# Fitting a minibinder to a winged helix-turn-helix regulator

A protein surface that mixes greasy side chains, charged groups and an exposed strand edge poses a chemical problem. A binder must cover the hydrocarbon while replacing the hydrogen bonds that polar groups give up with water. Here the target is a winged helix-turn-helix transcriptional regulator from Luteolibacter, possibly just one domain of it, and the binder has 92 residues.

Target sequence: MSGTKTRLRAGLKEQGKALAGARKPLALGHPVRWALIREVAFHGPLPVKELAQRLGVDRPALSSHLPQLLECGIVAVFPDPGGDARRRCIGLSESATCHQNGHGLEVDFGELVVRFGEKGE

Starting binder: GEIEPYEEGGNERIILRREGNRITVTVFDDGDRELLTFSVVLDPKRDHDEQIRRILRELAANGVSVEDVYSALRAAFNVPDENVEIEIRLPQ

Structure prediction before any mutation:
Amino acid sequence: MSGTKTRLRAGLKEQGKALAGARKPLALGHPVRWALIREVAFHGPLPVKELAQRLGVDRPALSSHLPQLLECGIVAVFPDPGGDARRRCIGLSESATCHQNGHGLEVDFGELVVRFGEKGE
Amino acid sequence: GEIEPYEEGGNERIILRREGNRITVTVFDDGDRELLTFSVVLDPKRDHDEQIRRILRELAANGVSVEDVYSALRAAFNVPDENVEIEIRLPQ
Repeated sequence: MSGTKTRLRAGLKEQGKALAGARKPLALGHPVRWALIREVAFHGPLPVKELAQRLGVDRPALSSHLPQLLECGIVAVFPDPGGDARRRCIGLSESATCHQNGHGLEVDFGELVVRFGEKGE
Repeated sequence: GEIEPYEEGGNERIILRREGNRITVTVFDDGDRELLTFSVVLDPKRDHDEQIRRILRELAANGVSVEDVYSALRAAFNVPDENVEIEIRLPQ
């Protein structure tokens, strides 16, 4: 085989490392990130303070996870619904597609789909 | 020209379904044909990493890329939700 397959795999590893820092499935690998994703999927954008309270974690601990979630595009920052410019909310990226059905909530991020909740089958 | 790596496995999907203490792993091809399925029963008192490594070994033995699957399996093993499904569309 020519070097094309090998060079592509090496290039994919280097770009994969950059993509791994941005790849959505890797974000699922921590309980705090999972819980945050679930919380904003069901409840929409929430202030960081409120997220920390709901998840039962210290705000610094929660904030340490936000860069990874923002970078990979699972979450985004939203303005406060009450209009306070100093208050920012975290919610699902606007590129995510949500479907509520009788079996729960489906969130489609493209390369990753998470389906929360009960299923009949 | 040469085909981008995506063409060989770009449409494969892995579905991790947790139902109570059971995780079912299913792999589909780009035509929704089931290529592989198996289940494990969680023992929350045992080493989850050993069970995860067994699952990854089985997937790799069948030619399935496992790089993205580890984090999803850790989620499936450790979430409080007893009914969740994680689908990963594999890049190739």

All structures and binding changes here are computed, not measured.

At the start, the binder's second helix lies against target Leu26, Leu28 and Trp34, while its fourth strand pairs with the target's backbone from Glu111 to Arg115. Each step makes substitutions in the running best, initially this starting binder.

## Step 1: glutamate 19 to aspartate, isoleucine 88 to tyrosine

Problem: Is this variant predicted to bind more strongly or more weakly than the running best?

Solution: More weakly. On the fourth strand, Tyr88 keeps isoleucine's contact with target Pro25 and adds target Leu112, but the binder shifts and its Ala75 loses target Leu28. The ring may be too bulky, although the change at 19, which has no steady target contact, could also contribute.

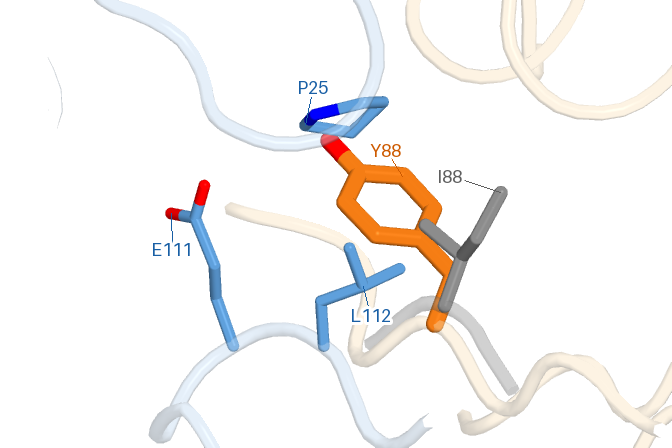
Isoleucine 88 to tyrosine near target Pro25, Glu111 and Leu112, with the old side chain gray, the new one orange and target residues blue. The close-ups each come from a single predicted structure, whose polar contacts are dashed; the description keeps to bonds found in a majority of the models.

## Step 2: aspartate 68 to serine, alanine 75 to tryptophan

Problem: Does predicted binding improve on the running best?

Solution: No, it declines. The binder's loop residue Asp68 forms a salt bridge with target Arg23 and rests on target Pro25; serine loses the bridge and only grazes the proline. In the helix, Trp75 keeps target Trp34 but loses alanine's contact with target Leu28. Either substitution could be responsible.

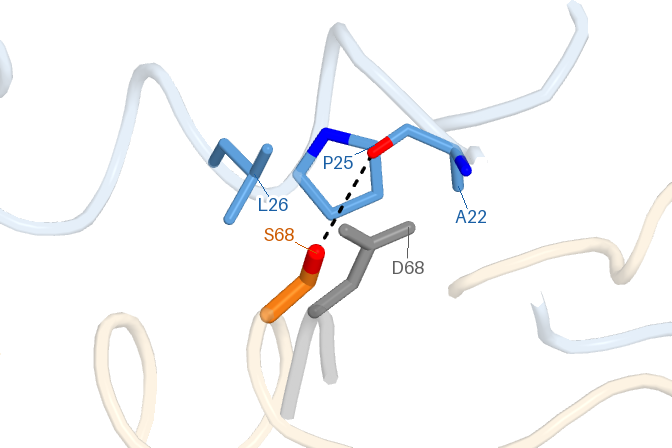
Aspartate 68 to serine near target Ala22, Pro25 and Leu26, with the old binder overlaid on the new pose.

## Step 3: glutamate 19 to glutamine, glutamate 87 to leucine

Problem: What happens to predicted binding?

Solution: It drops sharply, and no reliable bound arrangement emerges. The binder's Glu87 pairs backbones with target Val113 and forms a salt bridge with target Arg115. Leucine cannot supply that charge, making it the likelier cause, since Glu19 has no steady contact to lose.

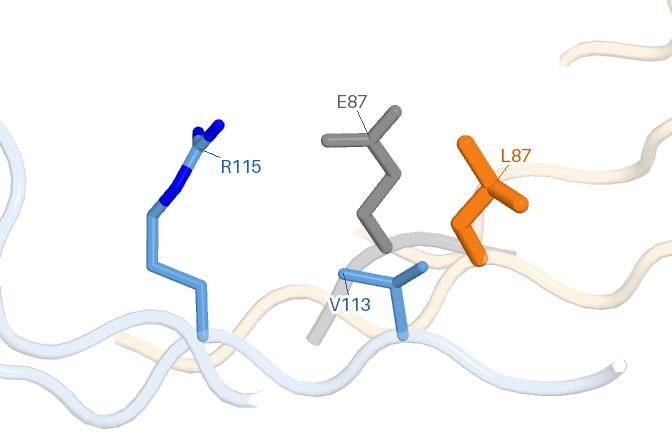
Glutamate 87 to leucine, with target Val113 and Arg115.

## Step 4: glutamate 67 to tyrosine, isoleucine 88 to valine

Problem: Is this variant predicted to bind more strongly?

Solution: No, it appears comparable, so the running best stays. Val88 preserves the contact with target Pro25, suggesting that a compact branched side chain suffices. In a shifted pose, the binder's loop residue Tyr67 meets target Ala20 and its Pro91 meets target Arg23, without net benefit.

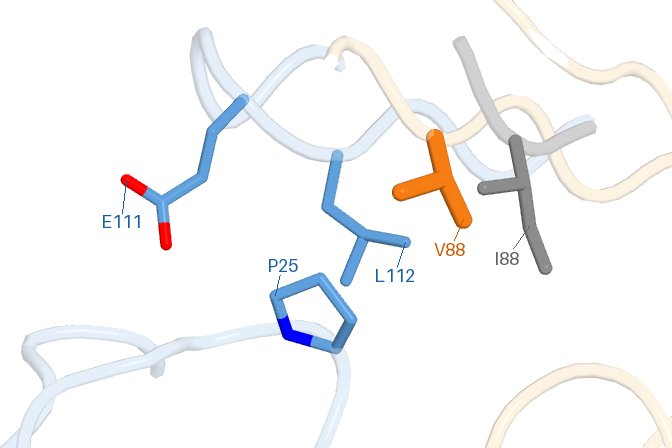
Isoleucine 88 to valine near target Pro25, Glu111 and Leu112.

## Step 5: asparagine 83 to lysine

Problem: Which describes the prediction, a stronger binder or a weaker one?

Solution: A stronger one, and Lys83 is carried forward. In the loop before the fourth strand, both residues make the same backbone hydrogen bond to target Gly117. The pose shifts, but the contacts do not explain the gain.

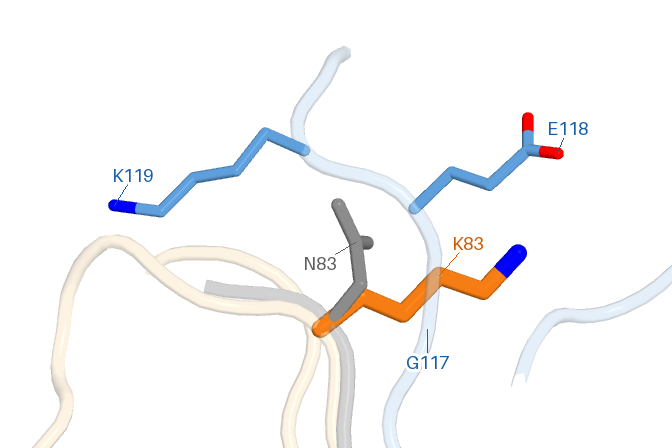
Asparagine 83 to lysine near target Gly117, Glu118 and Lys119.

## Step 6: alanine 72 to valine

Problem: Compared with the running best, is binding expected to improve?

Solution: No, it declines steeply. The binder's Ala72 only brushes target Pro25 and Leu28. Valine presses on Pro25, but binder Ile88 loses that proline, Ile86 loses target Leu28, and Arg74 loses its hydrogen bond to the backbone of target Gly29. Valine's branched shape, awkward in a helix, may push the neighbouring contacts apart.

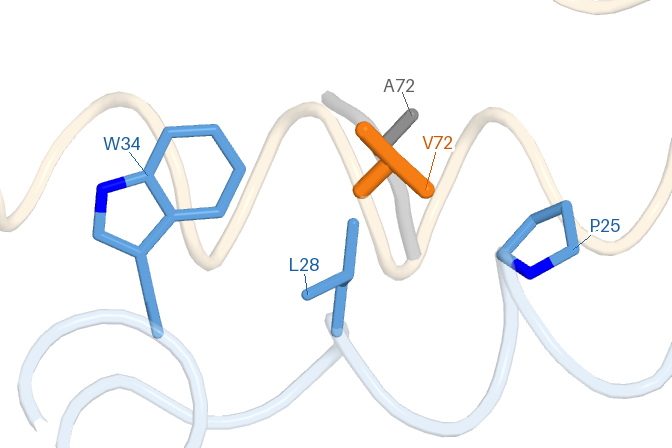
Alanine 72 to valine near target Pro25, Leu28 and Trp34, with the old binder overlaid on the new pose.

## Step 7: alanine 76 to leucine, lysine 83 to aspartate

Problem: Where does predicted binding go?

Solution: It likely goes up, and both substitutions join the running best. Helix position 76 has no steady target contact before or after, and Asp83 keeps the backbone bond to target Gly117. The contacts leave the gain unexplained, though they suggest that 83 needs no positive charge.

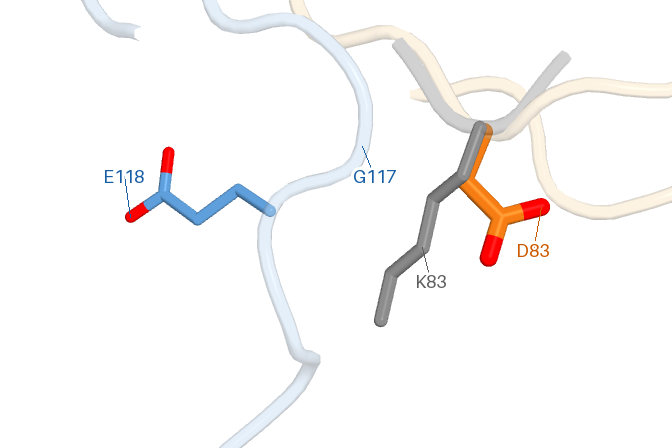
Lysine 83 to aspartate near target Gly117 and Glu118, with the old binder overlaid on the new pose.

## Step 8: aspartate 30 to asparagine

Problem: Is this variant predicted to bind more strongly?

Solution: No, it appears comparable and is not kept. Neither residue at this loop position touches the target steadily, so the lost charge probably matters little.

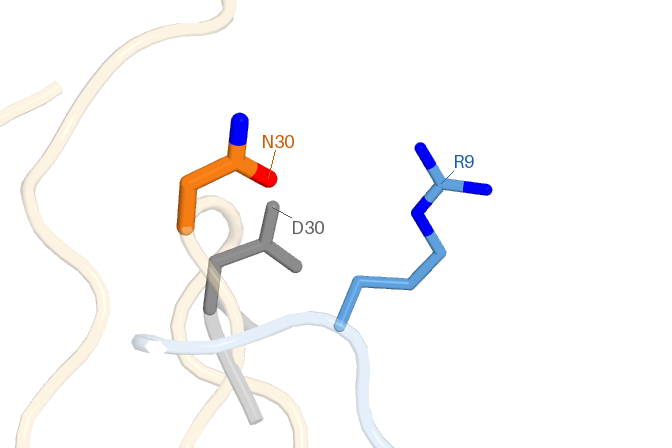
Aspartate 30 to asparagine, with target Arg9.

## Step 9: glutamate 82 to aspartate, aspartate 83 to asparagine

Problem: Is the modelled result a stronger binder or a weaker one?

Solution: A weaker one. In the running best, the binder's loop residue Glu82 lies against target Arg38 and forms a salt bridge with it. Aspartate has the same charge but is one carbon shorter, and loses both interactions. Asn83 keeps its backbone bond and adds contact with target Lys119. Lost reach is a plausible cause, though not an isolated one.

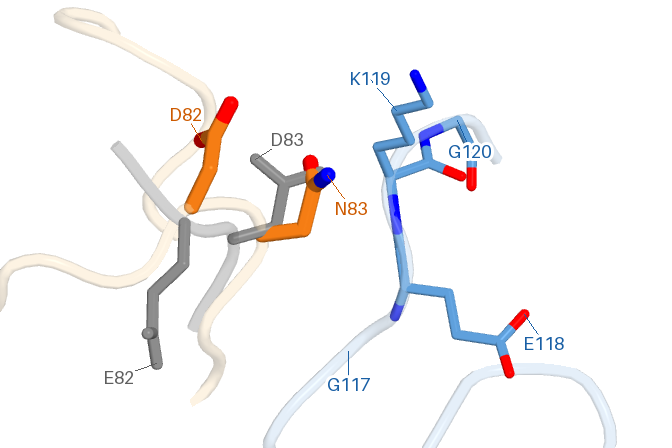
Glutamate 82 to aspartate and aspartate 83 to asparagine near target Gly117, Glu118 and Lys119, with the old binder overlaid on the new pose.

## Step 10: aspartate 68 to asparagine, glutamate 82 to glutamine

Problem: Does predicted binding improve on the running best?

Solution: No, it declines. Asn68 trades target Gln15, Arg23 and Pro25 for target Ala22, while Gln82 holds target Arg38 by a hydrogen bond in place of a salt bridge. The binder gains contacts elsewhere, but its Arg74 and Ile86 lose target Gly29 and Leu28, respectively. Neutral amides seem to hold these arginines less well, though the two effects cannot be separated.

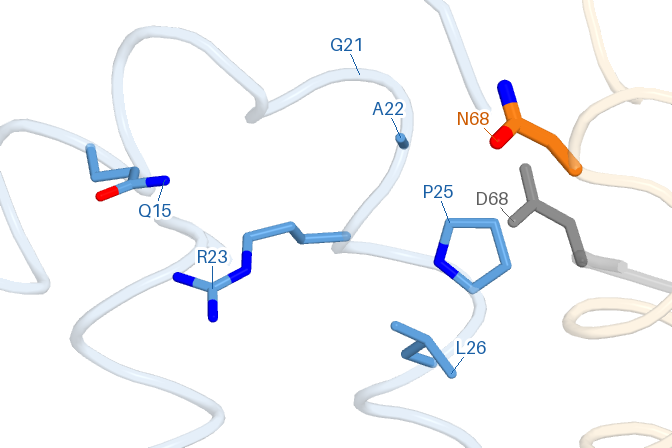
Aspartate 68 to asparagine near target Gln15, Ala22, Arg23 and Pro25.

## Step 11: aspartate 68 to arginine

Problem: What happens to predicted binding?

Solution: It likely falls a long way. Arg68 keeps target Pro25 and finds a salt bridge with target Glu111, but gives up target Gln15 and Arg23. Binder Arg74 also loses target Gly29. A long, positive side chain near the target's Arg23 probably forces a poorer pose.

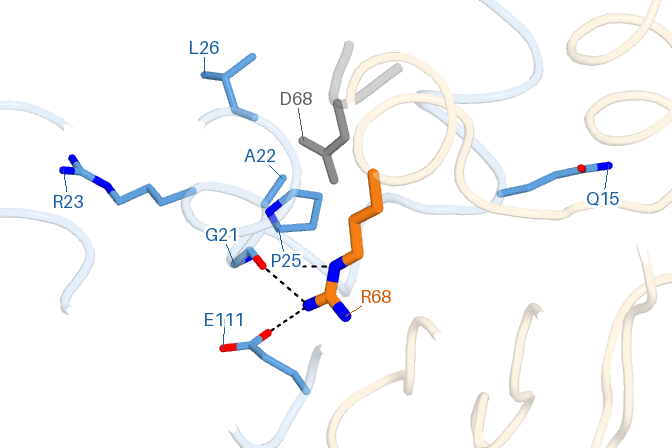
Aspartate 68 to arginine near target Gln15, Arg23, Pro25 and Glu111.

## Step 12: isoleucine 14 to phenylalanine, glutamate 85 to lysine

Problem: Is this variant predicted to bind more strongly?

Solution: No, it appears to bind far more weakly. Lys85 keeps its strand pairing but swaps a salt bridge with target Arg115 for one with target Glu106. Binder Glu87 and Glu82 lose their bridges too, although Asp81 picks up target Arg38. On the first strand, Phe14 loses a faint contact with target Leu12. Charge reversal beside the target's Arg115 is the likelier cause.

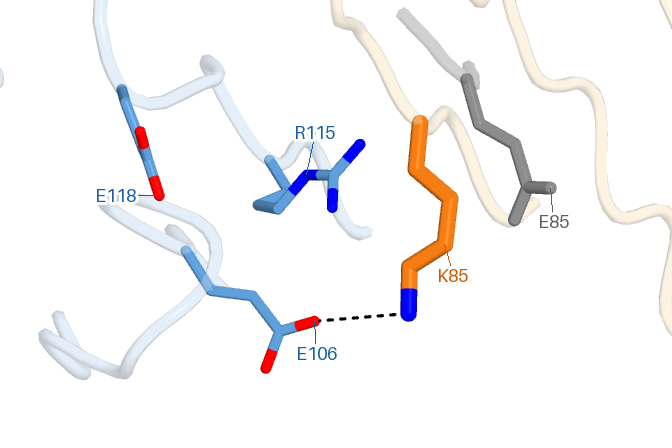
Glutamate 85 to lysine near target Glu106, Arg115 and Glu118.

## Step 13: isoleucine 3 to valine, aspartate 68 to valine

Problem: Which describes the prediction, a stronger binder or a weaker one?

Solution: Neither; it is equivalent, and the running best stays. Position 3 makes no steady target contact. Val68 gives up target Gln15 and Arg23 but still rests on target Pro25. The salt bridge therefore seems dispensable when a compact hydrophobic side chain covers the proline.

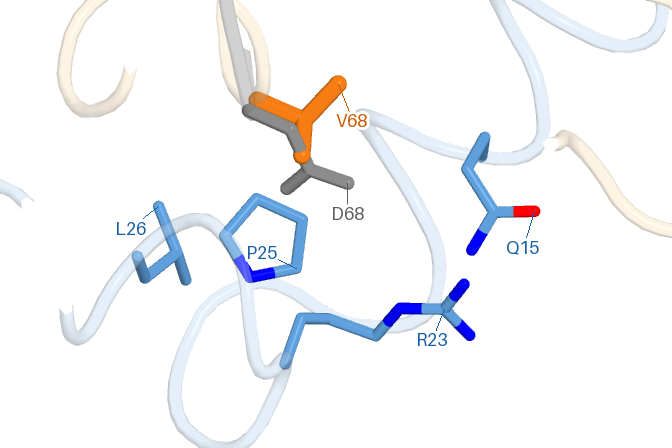
Aspartate 68 to valine near target Gln15, Arg23, Pro25 and Leu26.

## Step 14: glycine 63 to glutamate, glutamate 87 to phenylalanine

Problem: Compared with the running best, is binding expected to improve?

Solution: No, it declines severely, with no dependable placement on the target. Phe87 removes an acid that pairs with target Arg115, echoing step 3. However, Glu63 also adds bulk and charge where the binder's loop skims target Leu8, Leu12 and Lys13, so either could be the cause.

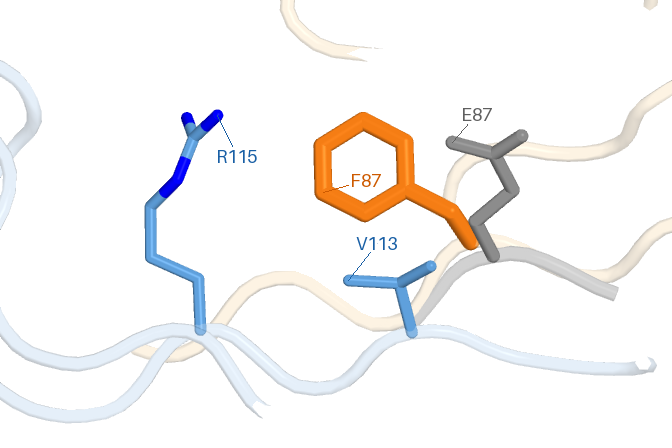
Glutamate 87 to phenylalanine, with target Val113 and Arg115.

## Step 15: glutamate 85 to tryptophan

Problem: Where does predicted binding go?

Solution: It likely goes down. Trp85 keeps the backbone bond and lies against target Val113 and Arg115, but neither it nor binder Glu87 now forms a salt bridge with that arginine. Extra hydrophobic contact apparently cannot replace the charge pairing.

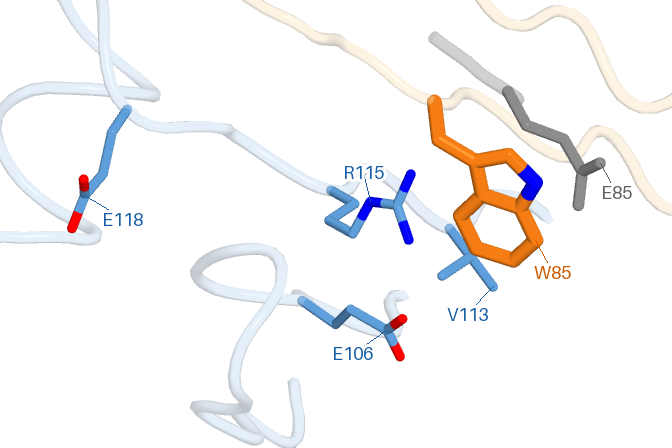
Glutamate 85 to tryptophan near target Glu106, Val113, Arg115 and Glu118.

## Step 16: glutamate 19 to arginine, alanine 72 to proline

Problem: Is this variant predicted to bind more strongly?

Solution: Yes, it appears to, and both substitutions are carried forward. Pro72 nestles against target Pro25 and Leu28, and binder Ser71 gains a hydrogen bond to the backbone of target Leu26. Proline can suit the first turn of a helix, and its ring may fit where valine's fork does not. Arg19 has no steady target contact but could contribute indirectly.

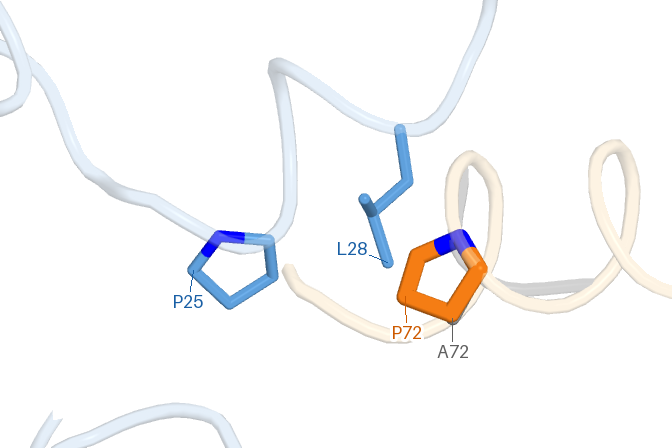
Alanine 72 to proline near target Pro25 and Leu28, with the old binder overlaid on the new pose.

## Step 17: arginine 74 to lysine, glutamate 82 to tyrosine

Problem: Is the modelled result a stronger binder or a weaker one?

Solution: A weaker one. Lys74 loses arginine's hydrogen bond to target Gly29. Tyr82 exchanges the salt bridge for contact with target Arg38 and Phe116 and hydrogen bonds to the backbone of target Trp34 and Ala35. Meanwhile, binder Asp68 loses target Arg23 and Pro25, and Ser71 loses its hydrogen bond. The new contacts apparently fail to repay these losses.

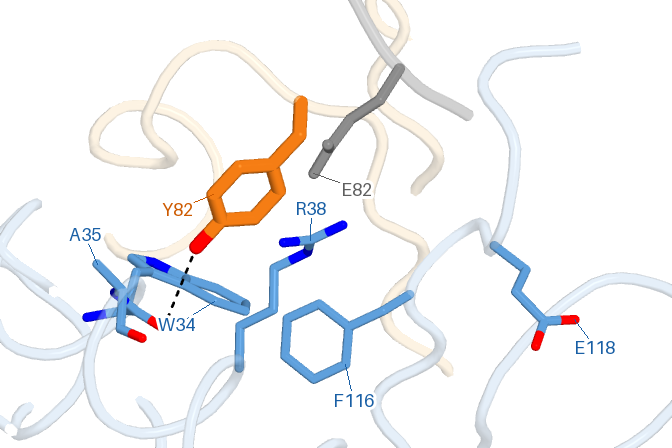
Glutamate 82 to tyrosine near target Trp34, Ala35, Arg38 and Phe116.

## Step 18: proline 72 to alanine, proline 91 to leucine

Problem: Does predicted binding improve on the running best?

Solution: No, it declines. Ala72 only grazes target Pro25, and binder Ser71 loses its hydrogen bond, although Ile88 regains that proline. Near the binder's end, Leu91 loses contact with target Arg23. This supports a role for Pro72 without isolating it.

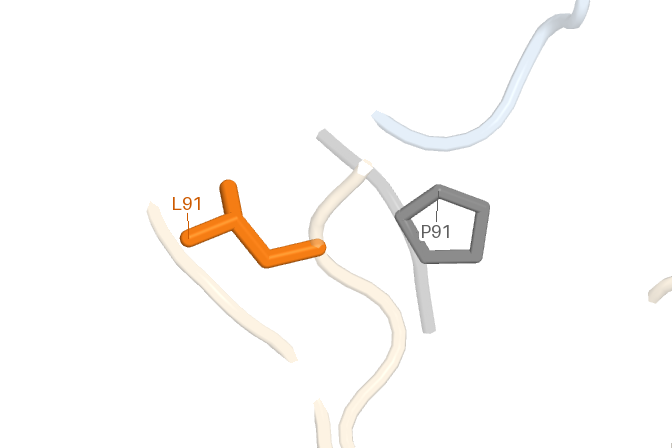
Proline 91 to leucine, with the old binder overlaid on the new pose and no target residue close enough to draw.

## What this target wants from a binder

The overall best comes from step 16 and differs from the start by Arg19, Pro72, Leu76 and Asp83. It is predicted to bind far better, with a confidently modelled interface.

Final binder: GEIEPYEEGGNERIILRRRGNRITVTVFDDGDRELLTFSVVLDPKRDHDEQIRRILRELAANGVSVEDVYSPLRALFNVPDEDVEIEIRLPQ

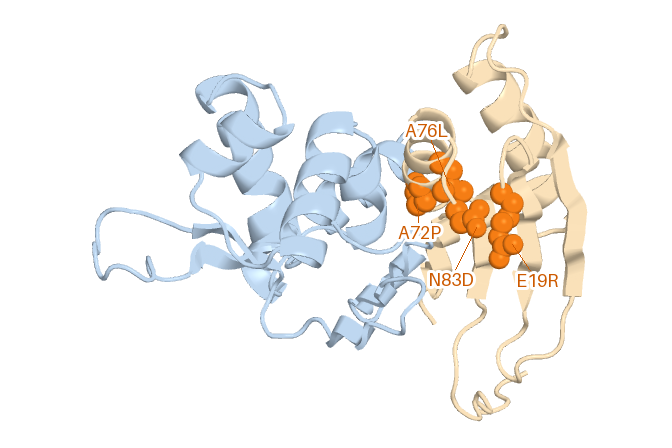
The final complex, with the target pale blue, the binder pale orange and side chains that differ from the start as orange spheres.

The predictions favor a binder strand that pairs with the target's backbone and presents acids to its arginines. Binder Glu85 and Glu87 share target Arg115, while Glu82 has the length and charge to engage target Arg38. Binder Arg89 adds a salt bridge to target Asp108, though it is never varied. Position 83 bonds through its backbone and accepts either charge.

Over target Pro25, Leu28 and Trp34, the predictions favor compact nonpolar residues: binder Pro72 and Ala75, supported by Val79, Val84 and Ile86. Binder Ser71 and Arg74 add hydrogen bonds to the target's backbone. Position 68 suits aspartate or valine, and 88 isoleucine or valine.

The clearest things to avoid are arginine at 68, valine at 72 and tryptophan at 85. Paired substitutions also caution against replacing Glu82 or Glu87, a positive charge at 85, and large rings at 75 or 88. Here, a new contact often brings no predicted benefit when it displaces those around it.